# Swapping side chains in a nanobody against a STAS/SEC14 domain protein

The starting design was a nanobody modelled against a STAS/SEC14 domain-containing protein from Methylomonas. All structures and outcomes here are computed predictions, and none was checked by experiment.

Target: MERFRLSFCNAIKLDDDLAEFVVDEGVEFNLARVEEYHAWIVAHLQSPYLLLVHKVNAYHYDFASQTALGTLPGIKAAAFVVYSHISELTTQVMLSMPRDADWVYRIFNNRDDALIWLGTQRECHAQAVSLEGKF

Starting nanobody: EVQLVESGGGLVQPGGSLTLSCAASGSTSGILAMAWYRQAPGKKRELVAGIISSGETLYMDSVKGRFTISRDNAKNSVYLQMNSLRAEDTAVYYCAAGVETPEGNKNYWGQGTLVTVSS

Computed backbone of the complex, before any changes:
């Protein structure tokens, strides 16, 4: 696995299509940070992307970044691992609003269940591609 | 699966009003939030207003005080009351829903309804 440092978070590439992220304590996500985050994904991962986000630290989004985060084409699924009831509630509120994206997400309280679920999302994509190729 | 059907779009003069409606059907028990997006020609879709299951709302700055989002849970419907309309409000308006499903949380989209603000 490869470790990377962005200006506001740590990223770990786990596979060609899979990475996990930990945002620093007290970060305010803005459009520049959304762009940096999305650019890292494009540069280091192969689409369709599977993303694992750890809500270890408290951080916030401005309005523009809240609506822009996750709109990168090619994101298949994102799993969010929460480590407290407060983080779970704030994550549920933030993610419940539909954004201009066609990805699937789910909230978990442990990493292993999140990884298992992300694996099932990869299989759904592979099966869809196989059916399209039957001609 | 959730299906969303918008209605209420049309031609209106500047300063006029319209009410958009969006009816959700299908597996609606998992709806967590509903929202209105709009897309003007040559622009990206942008969030206009949203409402979560608790009743909390949010609005983009340019529509605050002019637009009001509301929901009728019994009808699984969301409404956008648009007052003091301006030419820059001209767009296709899309209803969207964030839905919890057994496979994960997904977004669903309507087909859109055209709003034209023109004298």

Numbering is sequential along each chain, without an antibody scheme. The binder's A35, Y37 and A96 surrounded P98 in a target loop, and its R45 formed a salt bridge with target D100. Binder L47, L58 and M60 gathered around F63 on a target helix, while CDR3 ran alongside the target strand carrying Y105.

Each step swapped binder residues in the template, meaning the best design so far.

## Step 1: L32->I/G98->S/E103->D

L32 rested on target S96, G98 grazed target S96 and P98, and the E103 backbone hydrogen-bonded to target W117 and Q121. The variant scored below the template. It had no reliable pose, and no single swap could be blamed.

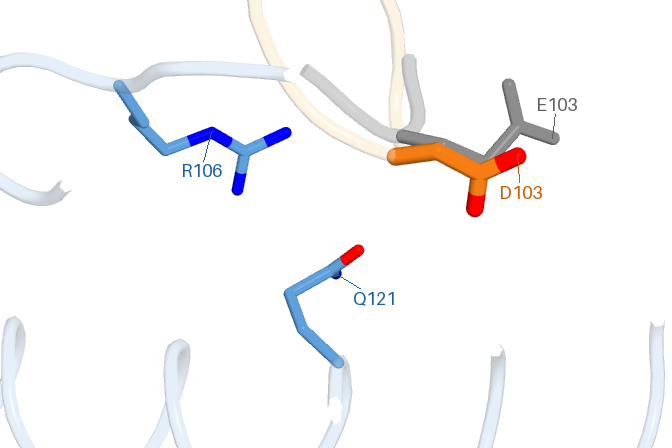
E103->D near target R106 and Q121, with the old side chain gray, the new one orange and target residues blue. Dashes in these pictures mark polar contacts in a single prediction; the text follows the consensus of the predictions, so the two can differ.

## Step 2: P102->R

P102, in CDR3, hydrogen-bonded through its backbone to target R106. The swap was predicted to be harmless, but brought no gain and was not kept. Arginine made the same bond, probably because it needed no particular side chain.

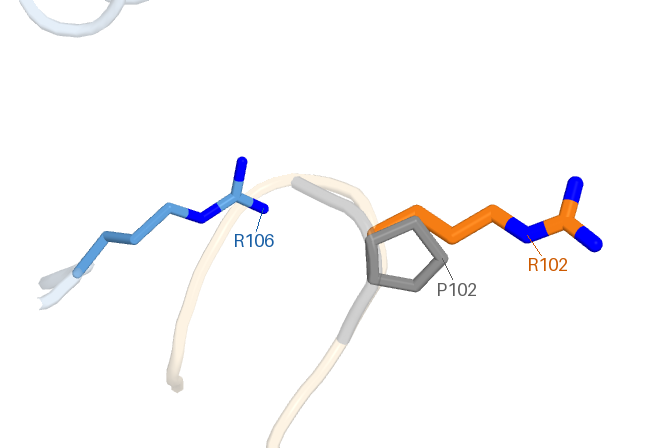
P102->R beside target R106.

## Step 3: L32->D/I51->L/N105->W

L32 met target S96, and I51 brushed target M97. N105 lay against target Y105, bonding through both backbone and side chain. This design was predicted to bind much worse and could not be placed confidently. Tryptophan may have been too bulky beside the strand, though it was not tested alone.

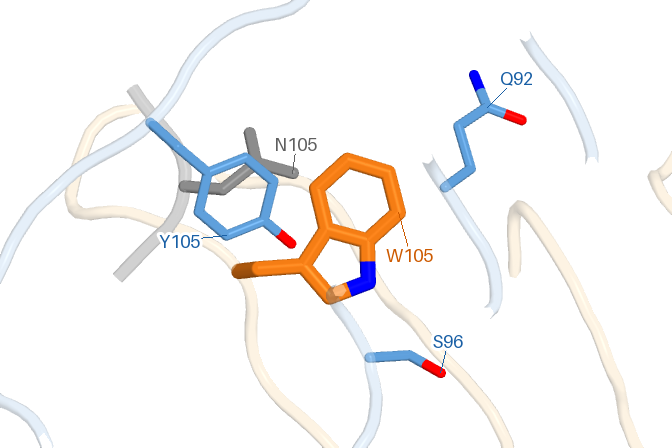
N105->W with target Q92, S96 and Y105.

## Step 4: N105->H

Only N105, the partner of target Y105, changed. The variant scored about level with the template, which stayed. Histidine preserved the packing and backbone pairing and also bonded to the backbone of target Y105, suggesting that a modest polar ring fitted here.

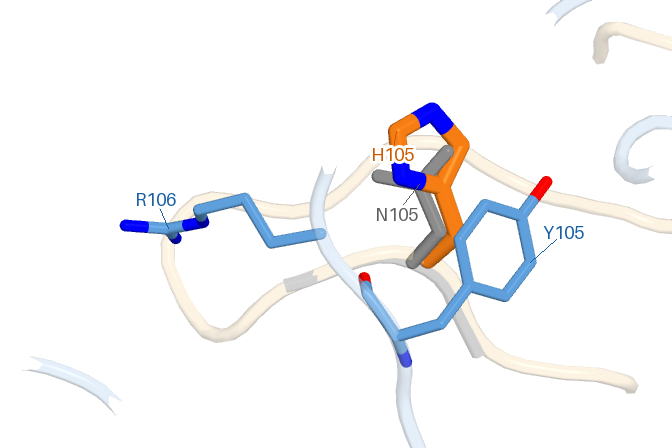
N105->H with target Y105 and R106.

## Step 5: Y59->L/G104->R

Y59 lightly touched target F63, and G104 skimmed target V104, Y105, R106 and W117. The pair was predicted to be very harmful. No dependable pose emerged, leaving the cause uncertain.

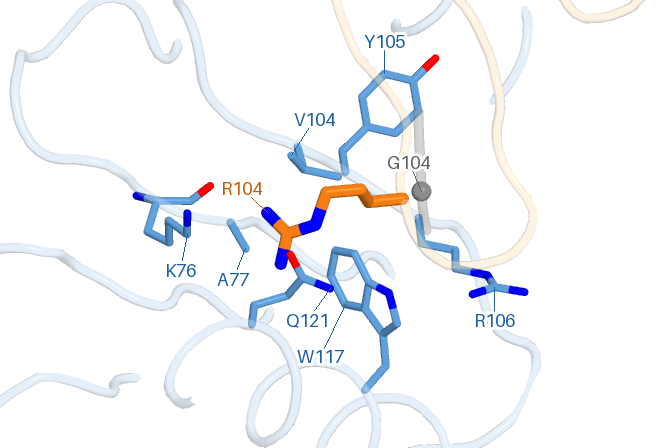
G104->R laid onto the template's pose, near target V104, Y105, R106 and W117.

## Step 6: A96->M/N105->W

A96 sat against target P98, and N105 paired with target Y105. The design scored far below the template, with no trustworthy pose. Both swaps added bulk at existing contacts, so crowding was a plausible cause.

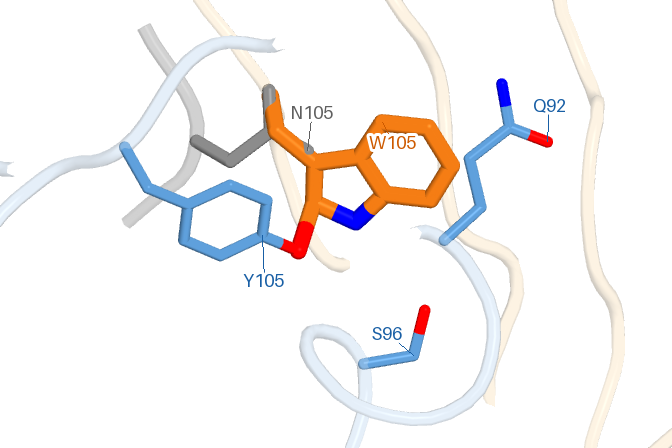
N105->W near target Q92, S96 and Y105.

## Step 7: L32->E/G104->S/N105->S

L32 contacted target S96, while G104 and N105 followed the target strand. The variant was predicted to bind worse, and its placement was unresolved. Weaker packing or an altered CDR3 shape could have contributed.

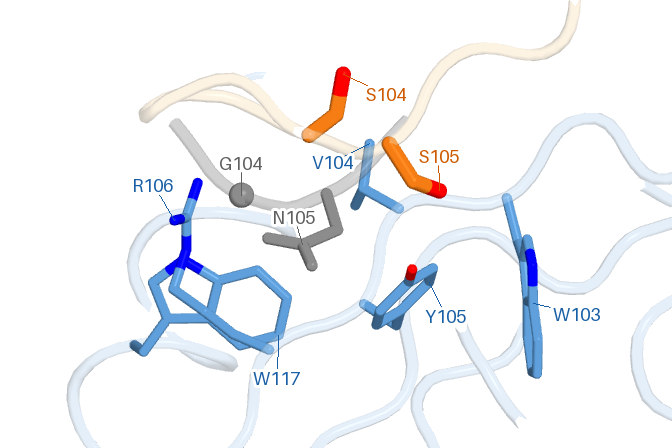
N105->S and G104->S along target W103 to R106.

## Step 8: G104->R

G104, in glancing contact with the target strand and W117, now changed alone. The swap was predicted to be harmful and gave no reliable pose. With this CDR3 sequence, there may have been no comfortable place for a long side chain.

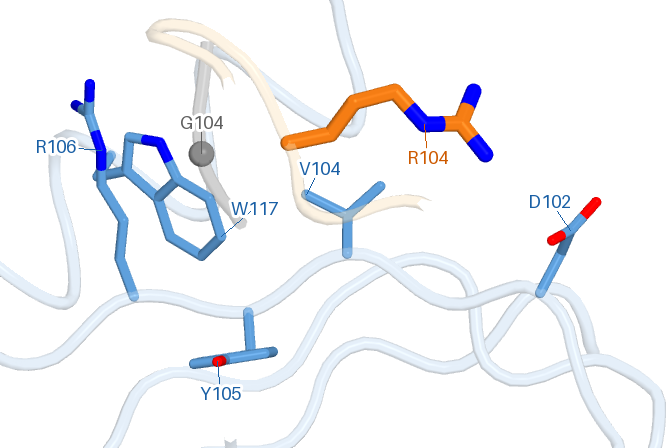
G104->R with target D102, V104, Y105, R106 and W117.

## Step 9: E56->I

E56, in CDR2, had no consistent contact with the target. The variant scored above the template and replaced it. I56 had no stable partner either, so the contacts did not explain the gain.

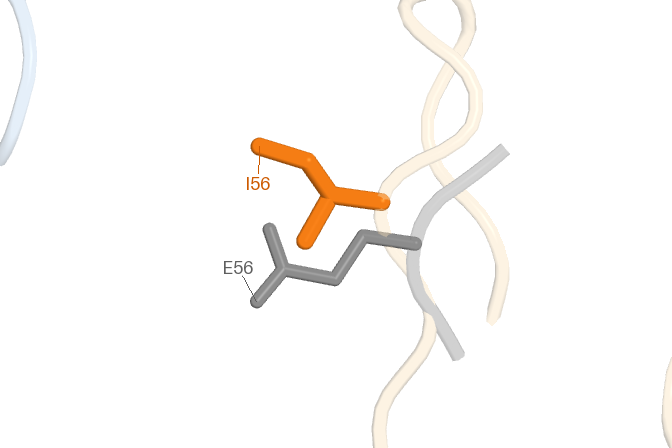
E56->I, with no target residue near enough to draw.

## Step 10: I52->L/G98->E

I52 leaned on target V93, and G98 only grazed target S96 and P98. The pair was predicted to be helpful and was carried forward.

L52 reached target M97 as well as V93, and E98 lay against target S96, P98 and Y105. Binder A33 and N107 lost their packing on target S96 and P98, respectively. Better filling of the space around the helix end probably outweighed this, though neither swap was isolated.

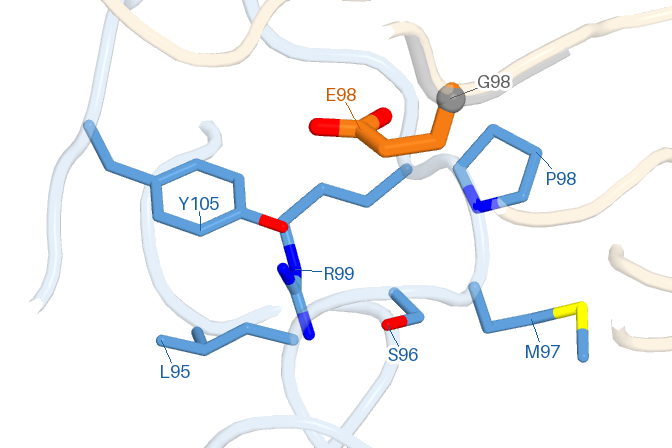
G98->E with target L95 to R99 and Y105.

## Step 11: I51->F

I51 scarcely reached target M97. The variant was predicted to bind much worse and had no convincing pose. This position usually faces into the nanobody, so a larger ring may have distorted the support for CDR2.

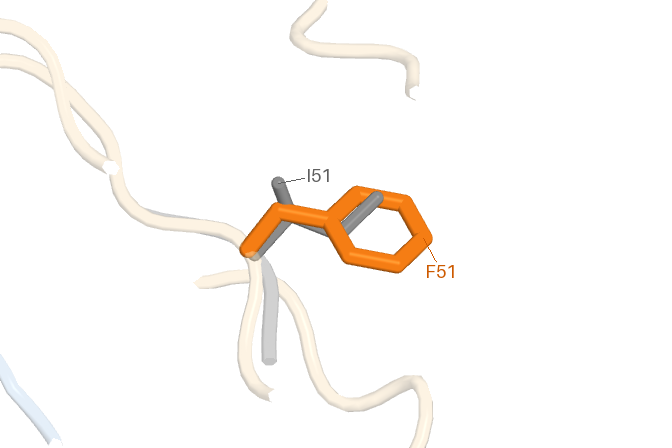
I51->F, with no target residue within drawing distance.

## Step 12: L58->F/P102->K/E103->Y

L58 contacted target M97, while the backbones of P102 and E103 bonded to target R106 and W117, respectively. The design scored far below the template. Without a reliable pose, the loss could not be traced to any one swap.

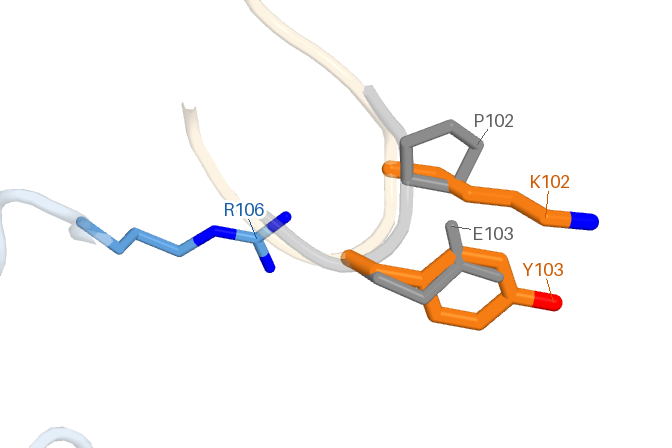
E103->Y and P102->K near target R106.

## Step 13: E98->Q/G104->R/N105->H

E98 lay against target S96, P98 and Y105, G104 skimmed the target strand, and N105 paired with target Y105. The combination was predicted to bind much better and became the template.

Q98 hydrogen-bonded to target Y105 and to the backbone of target L95 and M97. Unlike glutamate, glutamine can donate hydrogen bonds to backbone carbonyls, which are often exposed where a helix ends. R104 rested on target D102, and the H105 backbone paired with target W103. Binder T101 and P102 released target R106, while binder Y37 gained a bond to target T67 and I56 met target V93.

G104->R alone had been harmful and N105->H neutral, so a rearranged CDR3 may have accommodated them differently. The credit belonged to the combination.

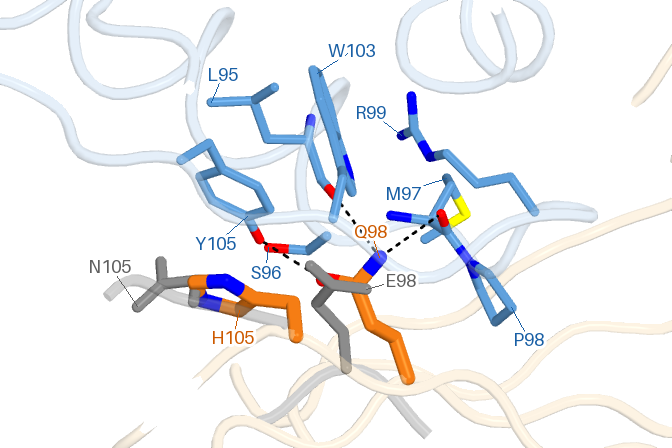
E98->Q and N105->H with target L95 to R99, W103 and Y105.

## Step 14: S54->G/Q98->R/H105->N

S54 had no lasting target contact, Q98 bonded to target L95, M97 and Y105, and H105 paired with target W103. The swaps were predicted to be very harmful.

Of those bonds, only the one to target L95 survived, and R98 came close to the positive target R99. The salt bridge from binder R45 to target D100 also disappeared. Repulsion and lost bonds probably both mattered.

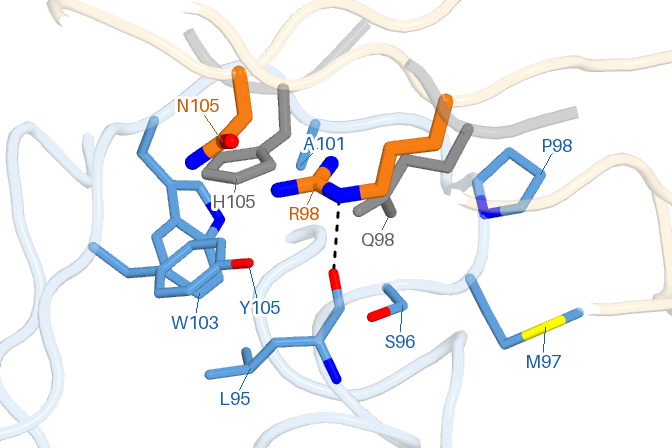
Q98->R and H105->N with target L95 to P98, W103 and Y105.

## Step 15: I51->V/H105->V

I51 brushed target M97, and H105 paired with target W103 while resting on Y105. The variant scored far below the template and lacked a dependable pose. Valine may have replaced the histidine ring poorly or left a cavity beneath CDR2.

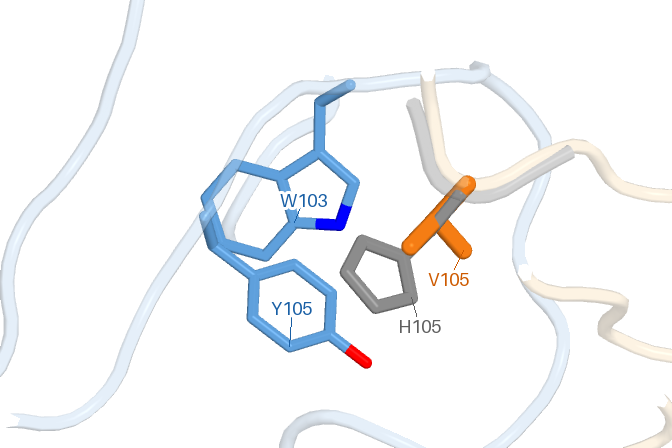
H105->V laid onto the template's pose, beside target W103 and Y105.

## Step 16: L52->V/L58->G/Q98->R

L52 covered target V93, S96 and M97, L58 touched target F63 and M97, and Q98 bonded at the helix end. The design was predicted to bind much worse.

V52 and G58 hardly reached the target, R98 again approached target R99, and binder H105 lost its pairing with target W103. Thinner hydrophobic packing likely compounded the repulsion.

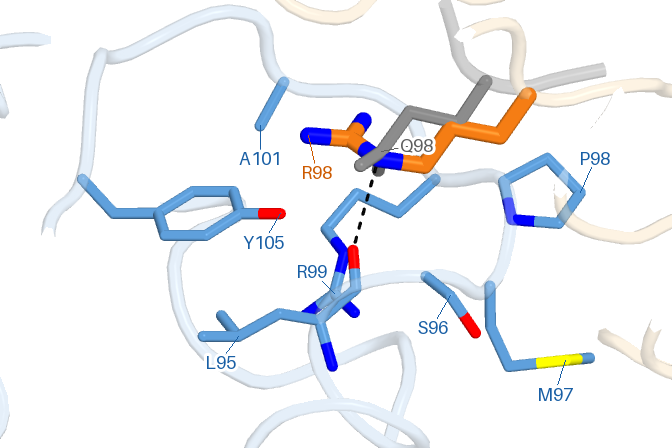
Q98->R with target L95 to R99 and Y105.

## Step 17: I56->D/Q98->S/E103->D

I56 lay on target L89 and V93, Q98 bonded to target L95, M97 and Y105, and E103 grazed target V104. The variant scored far below the template.

Neither aspartate held a target contact. S98 still touched target P98 but bonded only to the backbone of target S96, and binder H105 again lost its pairing. Aspartate probably suited the hydrophobic helix face poorly, and serine seemed too short to replace glutamine.

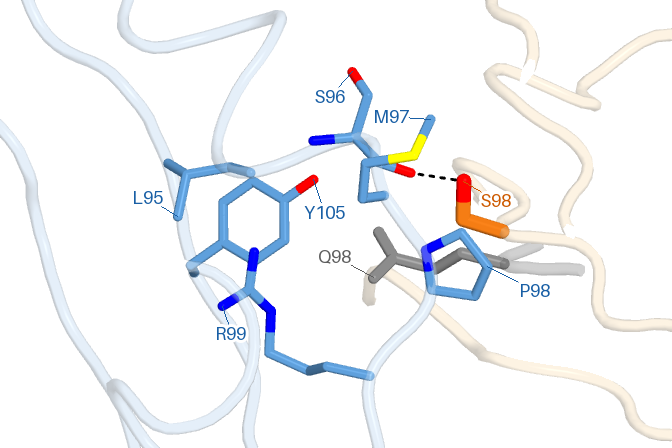
Q98->S with target L95 to R99 and Y105.

## The final design and what the target wants

The best design came from step 13. It carried I52->L/E56->I/G98->Q/G104->R/N105->H, had a confidently modelled interface, and was predicted to bind much better than the start.

Final nanobody: EVQLVESGGGLVQPGGSLTLSCAASGSTSGILAMAWYRQAPGKKRELVAGILSSGITLYMDSVKGRFTISRDNAKNSVYLQMNSLRAEDTAVYYCAAQVETPERHKNYWGQGTLVTVSS

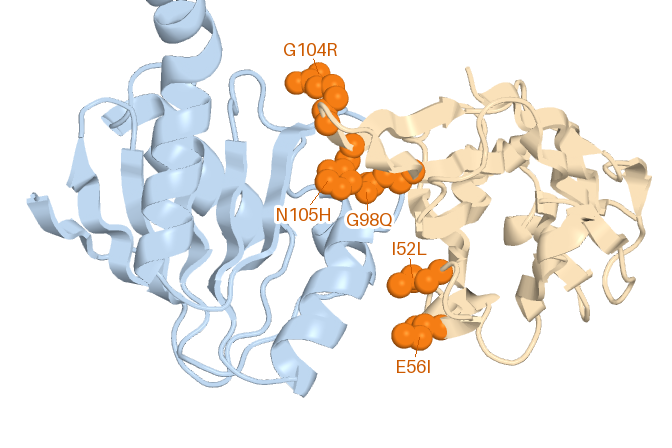
The final complex, with the target pale blue, the binder pale orange and side chains that differ from the start as orange spheres.

The predictions favored aliphatic side chains at binder positions 52, 56 and 58, covering target L89, V93, M97 and F63, with binder L47 and M60 also on F63. At the target loop, small binder residues A35 and A96 joined Y37 around P98, while binder R45, N107 and W109 held target R99 to D102. Most of these supporting positions were never varied.

In CDR3, the favored combination had a neutral hydrogen-bond donor, Q98, at the target's helix end, H105 against target W103 and Y105, and R104 beside target D102. R104 appeared in an improved design only with those partners.

The predictions argued against phenylalanine at binder position 51. Less directly, since other swaps came along, they disfavored arginine or serine at 98, tryptophan or valine at 105, added bulk at 96, and shortened or acidic side chains facing the target's hydrophobic patch.